The target was a PaaI family thioesterase from Sphingomonadaceae. The site was a helical face and the strand beside it, with neighbouring loops, and the binder was a nanobody, numbered sequentially along its chain. All structures and binding effects described here came from computation rather than measurement.

Target sequence: MLTSLIDQACGVAVMSRLGRRLAISTLNLKVDHVRSPEARCSATAWAHCYDATEHRAFVRTEVWDTDPSHLIATAQGVFSINRAVGS

Starting nanobody: QVQLVETGGGLVQAGGSLRLSCAASGRSIRNYDIAWFRQAPGTEREFVALILSNGLTIYADSVKGRFVISRDNDKNMAYLQMNSLKSEDTAIYYCGAGRDLLYRRIFGEDEYDYWGQGTQVTVSS

Folding the sequences together gives this model.
């Protein structure tokens, strides 16, 4: 669940950075578990695409439960960009 | 069939707040994932926030820390609390509903089964 949430947040960040719909694939995703989530808390994922080349996007993600200062996970991911599909 | 109606849009000064509501009818949203998208003139519809049926949330980078998505399944409602509004937030806001979106492309508007008609948000300086 958490890895899927992070992967989706990364996809949103990449699409926002690129400004158009392109095919992307996860090349790797490194998740650091920081804290156990509190019971009965939902989780929020936010991702930022901090760099992109012609074929790669680089994304950092934060996950928190109810308070952005109370991180439960962070992640770093690399995504491939297939520019031929989006045209 | 689910019908979605957005309300709460309007004119607001920069730095102000608005709360958008997404009222669902026809069926309970309990098993639906609910998202807000927005569209400014001359642009494509842009993902803003998503709340899954289990309560997990995802936000676009541009709204992190300013917007809060929530849901009330008993009232068949979803909400978008928008704080610290900027002129860049001016757009028509749409709520959308789909199922099992965690395993689909949440930023792809064609993955959603139902859409509202939209509500205008205008942020003045």
């Amino acid at each position: 669940m958490l890895t899927s949430l992070i992967d989706q947040a990364c996809g949103v960040a990449v699409m926002s950075r690129l400004g158009r719909r392109l095919a992307i694939s996860t090349l790797n995703l490194k998740v650091d578990h920081v804290r156990s989530p509190e019971a009965r808390c939902s989780a929020t994922a936010w991702a930022h695409c901090y760099d992109a080349t012609e074929h790669r996007a680089f994304v950092r993600t934060e996950v928190w439960d109810t308070d952005p200062s109370h991180l439960i996970a962070t992640a770093q991911g690399v995504f491939s960009i297939n520019r031929a599909v989006g045209s | 069939q689910v019908q979605l109606v957005e309300t709460g849009g309007g004119l607001v000064q920069a730095g102000g707040s608005l709360r958008l509501s997404c009222a669902a009818s026809g069926r309970s949203i309990r098993n639906y994932d609910i998202a807000w998208f927005r569209q400014a003139p001359g642009t494509e519809r842009e993902f803003v926030a998503l709340i899954l049926s289990n309560g997990l949330t995802i936000y676009a980078d541009s709204v992190k820390g300013r917007f809060v998505i929530s849901r009330d399944n008993d009232k068949n409602m979803a909400y978008l609390q928008m704080n610290s509004l900027k002129s860049e937030d001016t757009a028509i806001y749409y709520c959308g509903a789909g199922r099992d979106l965690l395993y689909r492309r949440i930023f792809g508007e064609d993955e959603y089964d139902y859409w509202g008609q939209g509500t205008q948000v205008t942020v003045s300086s």

At the outset, the nanobody's CDR2 ran along the target strand from Ala43 to Ala45 and reached Leu5 on the helix. CDR3 lay over the target's Gln8, Val12 and Met15, while framework residues met its Val12, Trp46, His48, Glu62 and Trp64. Each mutant was built from, and compared with, the best design so far, called the reference.

Changing leucine 56 to glutamine, in CDR2, gave a mutant predicted to bind better. Leucine had rested against the target's Met1, Leu5, Ser42 and Ala43, whereas glutamine kept only Leu5, and the binder's Ile106 gained a backbone hydrogen bond to Gln8. A polar side chain may have suited this spot despite touching less. This mutant became the reference.

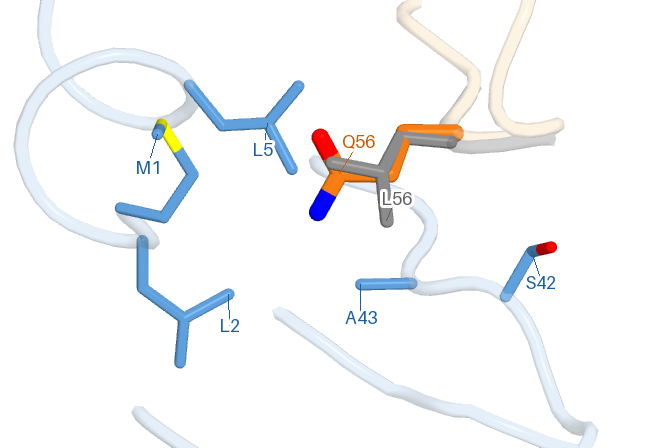
Leucine 56 to glutamine near target Met1, Leu5, Ser42 and Ala43, with the old side chain gray, the new one orange and target residues blue. The close-ups each come from a single predicted structure, whose polar contacts are dashed; the text goes by what most predictions agree on, which may be fewer bonds.

With isoleucine 58 to phenylalanine in CDR2 and leucine 102 to phenylalanine in CDR3, the nanobody was predicted to bind far worse, and no reliable pose emerged. Both original side chains had fitted against the target helix around Leu5 and Gln8. Rigid rings may have crowded that surface, though either change could have been responsible.

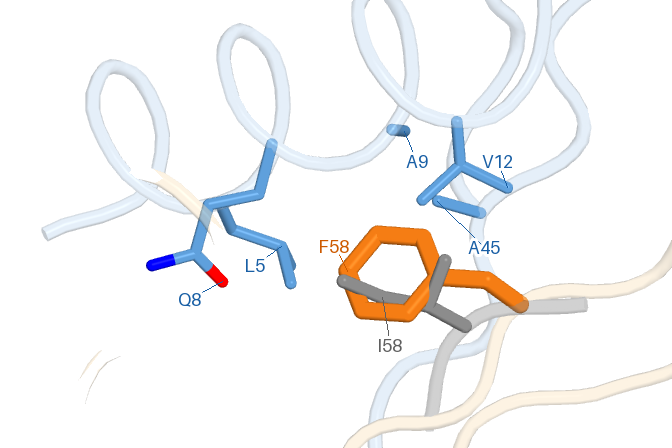
Isoleucine 58 to phenylalanine, with target Leu5, Gln8, Ala9, Val12 and Ala45.

Glycine 55 to proline, combined with leucine 102 to asparagine, left predicted binding about the same. Proline settled against the target's Ser42, while asparagine gave up leucine's packing on the helix and only grazed Gln8. The pose shifted, and the binder's Tyr103 took up backbone hydrogen bonding to Gln8 as Arg104 and Ile106 lost it. Gains and losses perhaps cancelled, and the reference stood.

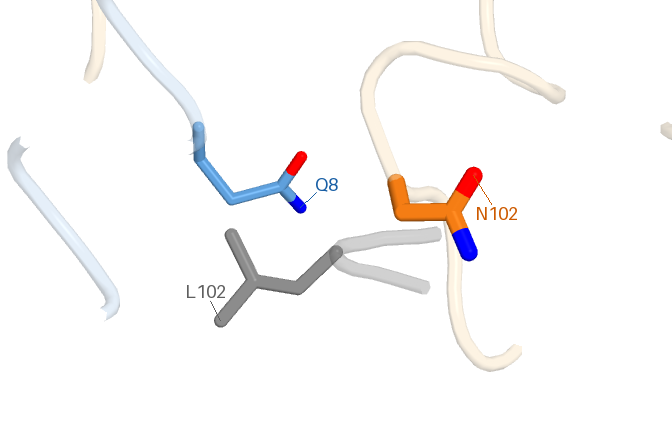
Leucine 102 to asparagine near target Gln8, with the old binder laid onto the new pose.

The mutant carrying asparagine 54 to tryptophan was predicted to bind far worse. Asparagine had made a backbone hydrogen bond with the target's Ser42, and tryptophan could in principle have kept it, but the complex could not be placed with confidence. The bulky ring may have disturbed the shape of CDR2.

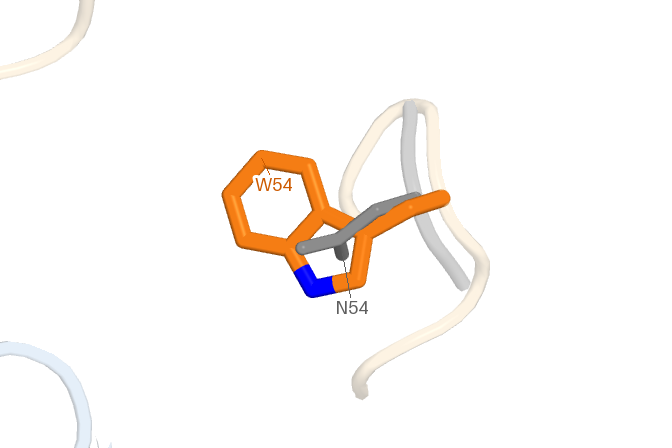
Asparagine 54 to tryptophan laid onto the earlier pose, with no target residue close enough to draw.

Isoleucine 58 to tyrosine together with phenylalanine 107 to arginine, in CDR3, was also predicted to bind far worse, without a dependable pose. Phenylalanine had covered the target's Gly11, Val12 and Met15, a nonpolar patch unlikely to welcome a charge. An aromatic ring at position 58 had again accompanied a large decline, although it was not tested alone.

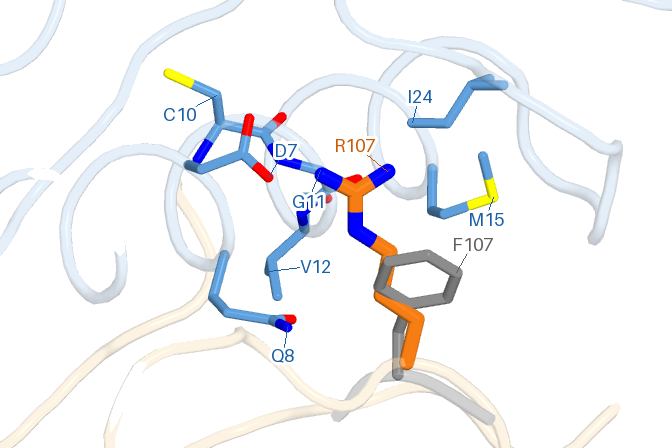
Phenylalanine 107 to arginine laid onto the earlier pose, near target Gly11, Val12 and Met15.

Threonine 57 to serine with phenylalanine 107 to glycine was predicted to bind better. Serine preserved threonine's backbone pairing with the target's Ala43 and Ala45 and its hydrogen bond to Thr44. Glycine left only faint contact with Val12, Met15 and Arg20. The binder's framework Glu44 gained a salt bridge to Arg20, while its Ile106 lost the bond to Gln8. Removing the ring may have let the nanobody settle differently, but the changes were not separated. Both entered the reference.

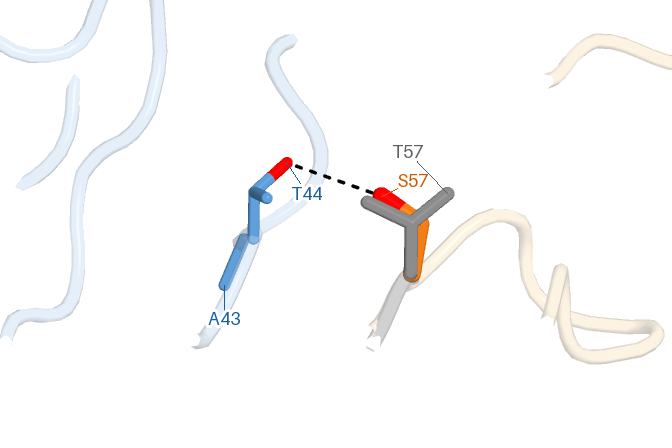
Threonine 57 to serine, with target Ala43 and Thr44.

When glutamine 56 was changed back to leucine, the mutant was predicted to bind far worse. Leucine recovered its contacts with the target's Met1, Ser42 and Ala43, while the binder's Leu102 stopped packing against Gln8. The contacts hardly explained so large a drop, but glutamine had now been favored in both backgrounds, and it stayed.

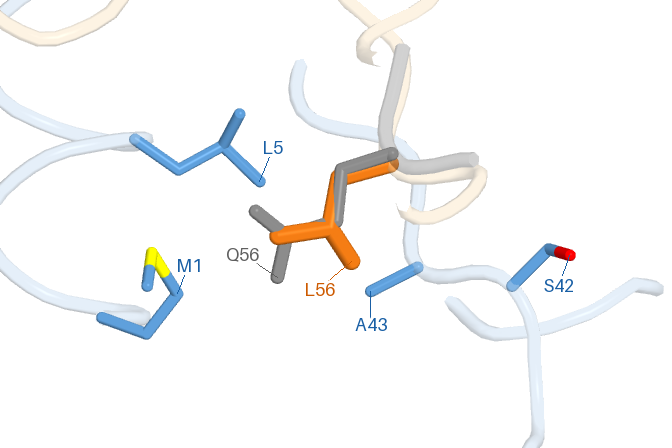
Glutamine 56 to leucine, with target Met1, Leu5, Ser42 and Ala43.

Glycine 55 to aspartate made no real difference to predicted binding and was not kept. Glycine had brushed the target's Ser42, and aspartate only brushed Ser42 and Ala43. The new charge probably remained in solvent at the rim of the interface.

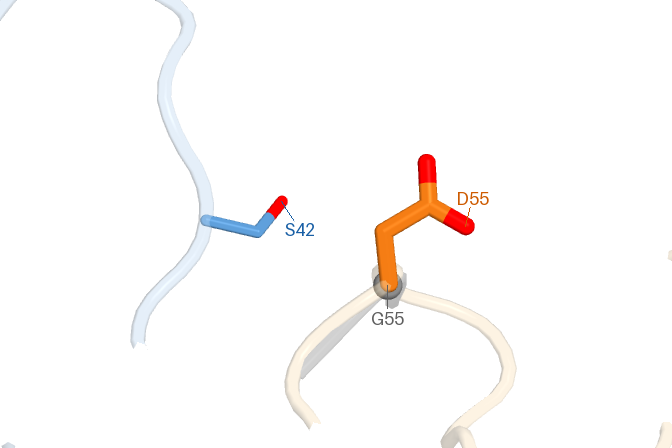
Glycine 55 to aspartate, beside target Ser42.

After the change of leucine 102 to glycine, the nanobody was predicted to bind worse. Packing against the target's Ser4, Leu5 and Gln8 all but vanished, as did the backbone hydrogen bonds to Gln8 from this position and from the binder's Arg104. Since asparagine had been tolerated in a paired change, the trouble may have been the flexibility of glycine as much as the missing hydrophobic surface.

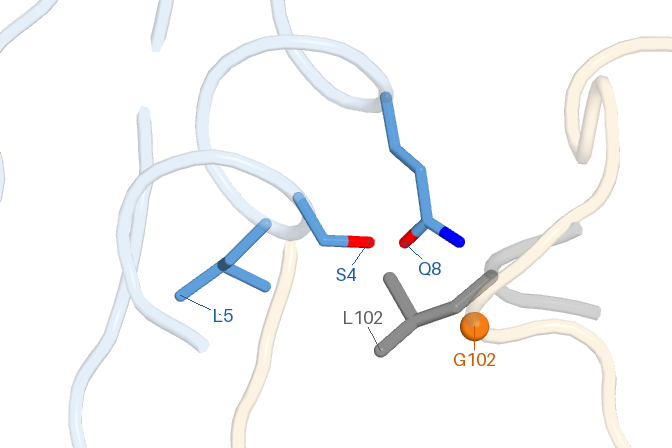
Leucine 102 to glycine, with target Ser4, Leu5 and Gln8.

Tyrosine 103 to arginine plus arginine 104 to histidine, both in CDR3, was predicted to bind about as well as the reference, which was retained. Position 103 went from slight contact with the target's Gln8 to no lasting contact. Histidine kept the backbone hydrogen bond to Gln8, and the binder's Ile106 regained its own. Bonds made through the main chain can survive quite different side chains.

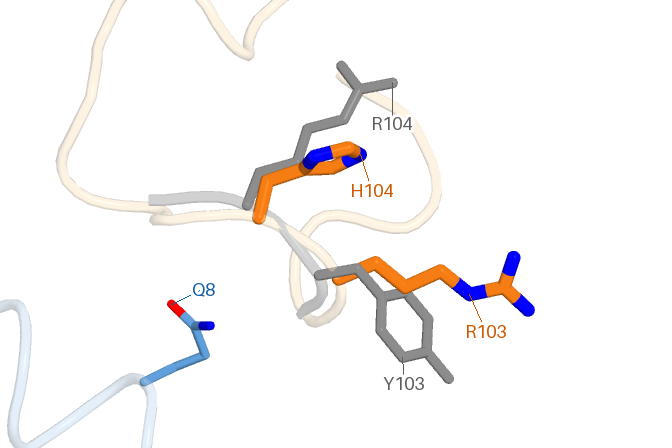
Tyrosine 103 to arginine and arginine 104 to histidine, near target Gln8.

A mutant with tyrosine 59 to asparagine in CDR2 and glycine 108 to aspartate in CDR3 was predicted to bind far better. Asparagine maintained backbone pairing with the target's Ala45 but lay against Trp46 instead of Thr44, and the binder's Asp61 gained a backbone hydrogen bond to Trp46. Position 108 lost its light touch on Met15, yet nearby Leu101 and Arg105 formed hydrogen bonds with the target's Gln8 and Arg20, respectively. The smaller residue 59 may have seated the strand more closely, and aspartate may have shaped CDR3 indirectly. Neither could be credited alone, and both joined the reference.

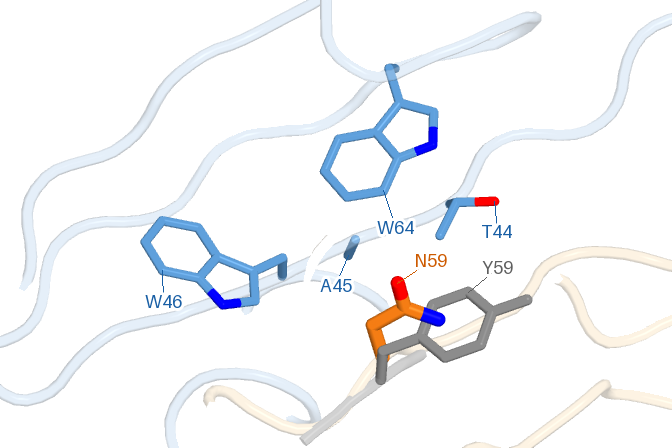
Tyrosine 59 to asparagine, with target Thr44, Ala45, Trp46 and Trp64.

Predicted binding was essentially unchanged by leucine 102 to glutamate with tyrosine 103 to threonine, so neither was adopted. Glutamate lost the packing on the target's Ser4 and Gln8 but held the backbone hydrogen bond to Gln8, and threonine stayed as peripheral as tyrosine. Position 102 apparently did not have to be hydrophobic.

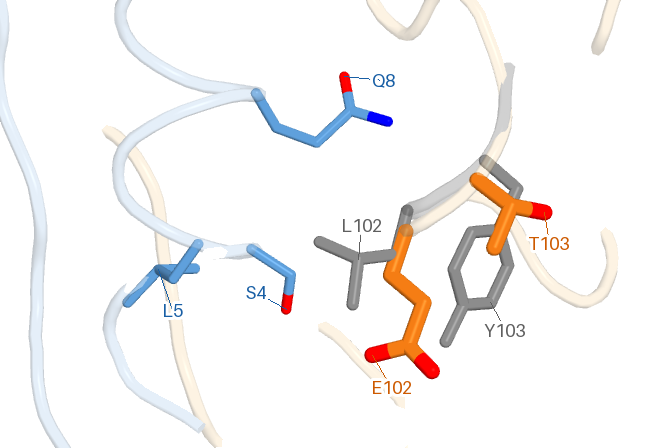
Leucine 102 to glutamate and tyrosine 103 to threonine, with target Ser4, Leu5 and Gln8.

Tyrosine 103 to glycine was likewise predicted to bind about the same, leaving the reference in place. Both residues merely skimmed the target's Gln8, so the ring seemed to contribute little. The binder's Leu101 lost its backbone bond to Gln8 at no evident cost.

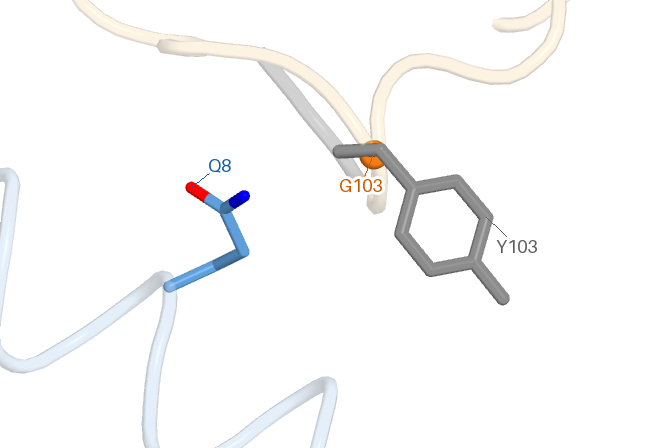
Tyrosine 103 to glycine, near target Gln8.

Glycine 55 to arginine with leucine 101 to isoleucine had no appreciable effect on predicted binding and was set aside. Arginine, like glycine, scarcely reached the target's Ser42 and Ala43. Isoleucine lacked leucine's backbone bond to Gln8, again suggesting that this bond was dispensable.

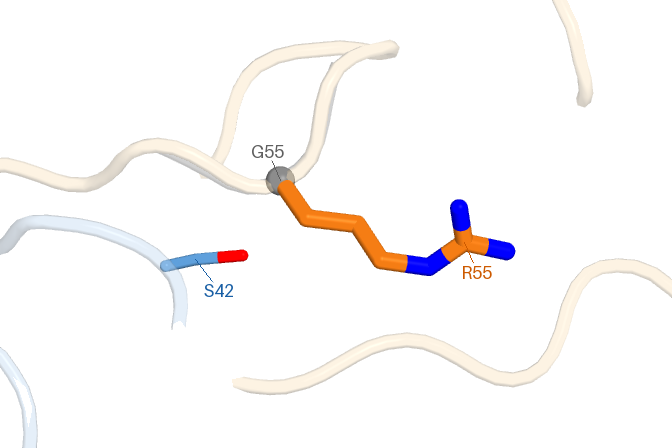
Glycine 55 to arginine, beside target Ser42.

Pairing asparagine 59 to tyrosine with arginine 105 to glycine produced a mutant predicted to bind far worse. Tyrosine returned from the target's Trp46 to Thr44, and the binder's Asp61 lost its backbone bond to Trp46. Glycine surrendered arginine's packing on Met15 and its hydrogen bonds to the backbone of Arg20 and Leu22. The salt bridge from the binder's Glu44 also broke, and a new one between its Asp108 and the target's Arg21 evidently did not compensate. Either change could have driven the decline.

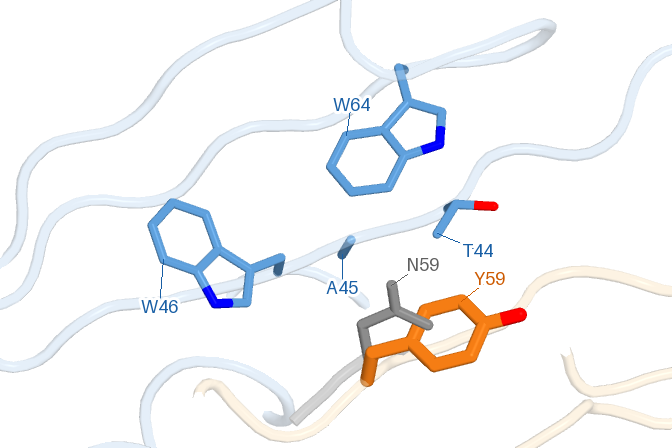
Asparagine 59 to tyrosine, with target Thr44, Ala45, Trp46 and Trp64.

With glycine 55 to lysine and arginine 104 to isoleucine, the nanobody was predicted to bind worse. Lysine stayed marginal, while isoleucine traded the backbone bond to the target's Gln8 for packing on Ile24. The binder's Tyr103 moved against Asp7 and Gln8, and its Asn59 and Asp61 loosened their hold on Trp46. Given the earlier tolerance at position 55, isoleucine was the likelier cause, though this remained an inference.

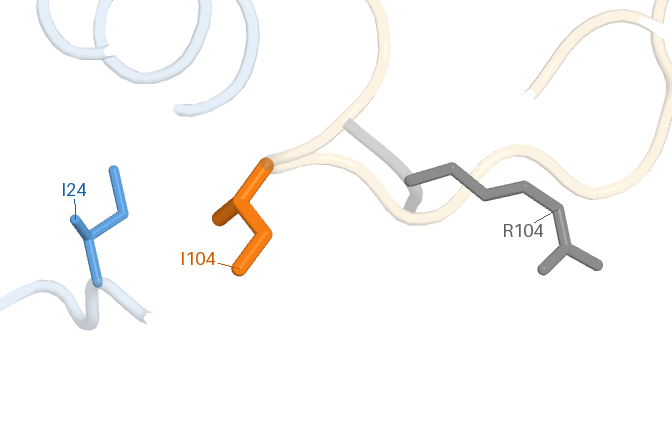
Arginine 104 to isoleucine near target Ile24, with the old binder laid onto the new pose.

The best design overall carried Gln56, Ser57, Asn59, Gly107 and Asp108. It was predicted to bind far better than the starting nanobody, with a confidently modelled interface.

Final nanobody: QVQLVETGGGLVQAGGSLRLSCAASGRSIRNYDIAWFRQAPGTEREFVALILSNGQSINADSVKGRFVISRDNDKNMAYLQMNSLKSEDTAIYYCGAGRDLLYRRIGDEDEYDYWGQGTQVTVSS

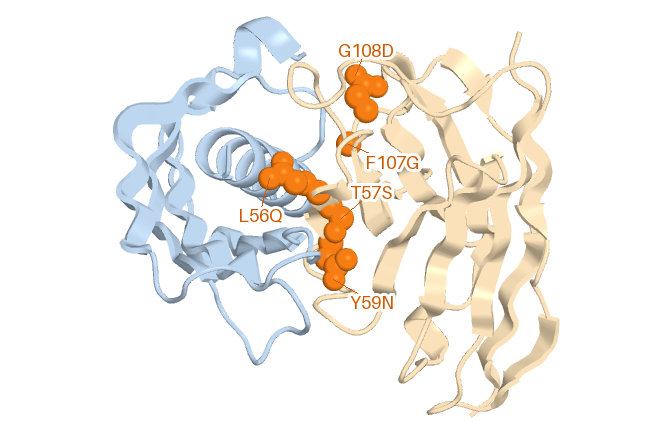
The whole final complex, with the target pale blue, the binder pale orange and side chains that differ from the start as orange spheres.

Along the target's strand, the predictions favored backbone pairing with Ala43 and Ala45 through small polar residues, the binder's Ser57 and Asn59, with framework Asp61 and Lys64 gathered around the target's Trp46. Against the helix, they favored glutamine over leucine at binder position 56 and retained aliphatic side chains at 58 and 106, with Phe47 on the target's Val12. CDR3 held the target's Gln8 largely through backbone hydrogen bonds, notably from positions 102 and 104. The long, charged side chains of the binder's Arg105 and Glu44 secured the target loop around Arg20, in a design with glycine at 107 and aspartate at 108.

Binder positions 55 and 103 appeared permissive. The predictions argued against tryptophan at 54, leucine at 56 and glycine at 102. On the weaker evidence of paired changes, they also discouraged aromatic rings at 58, 59 and 102, isoleucine at 104, glycine at 105 and arginine at 107.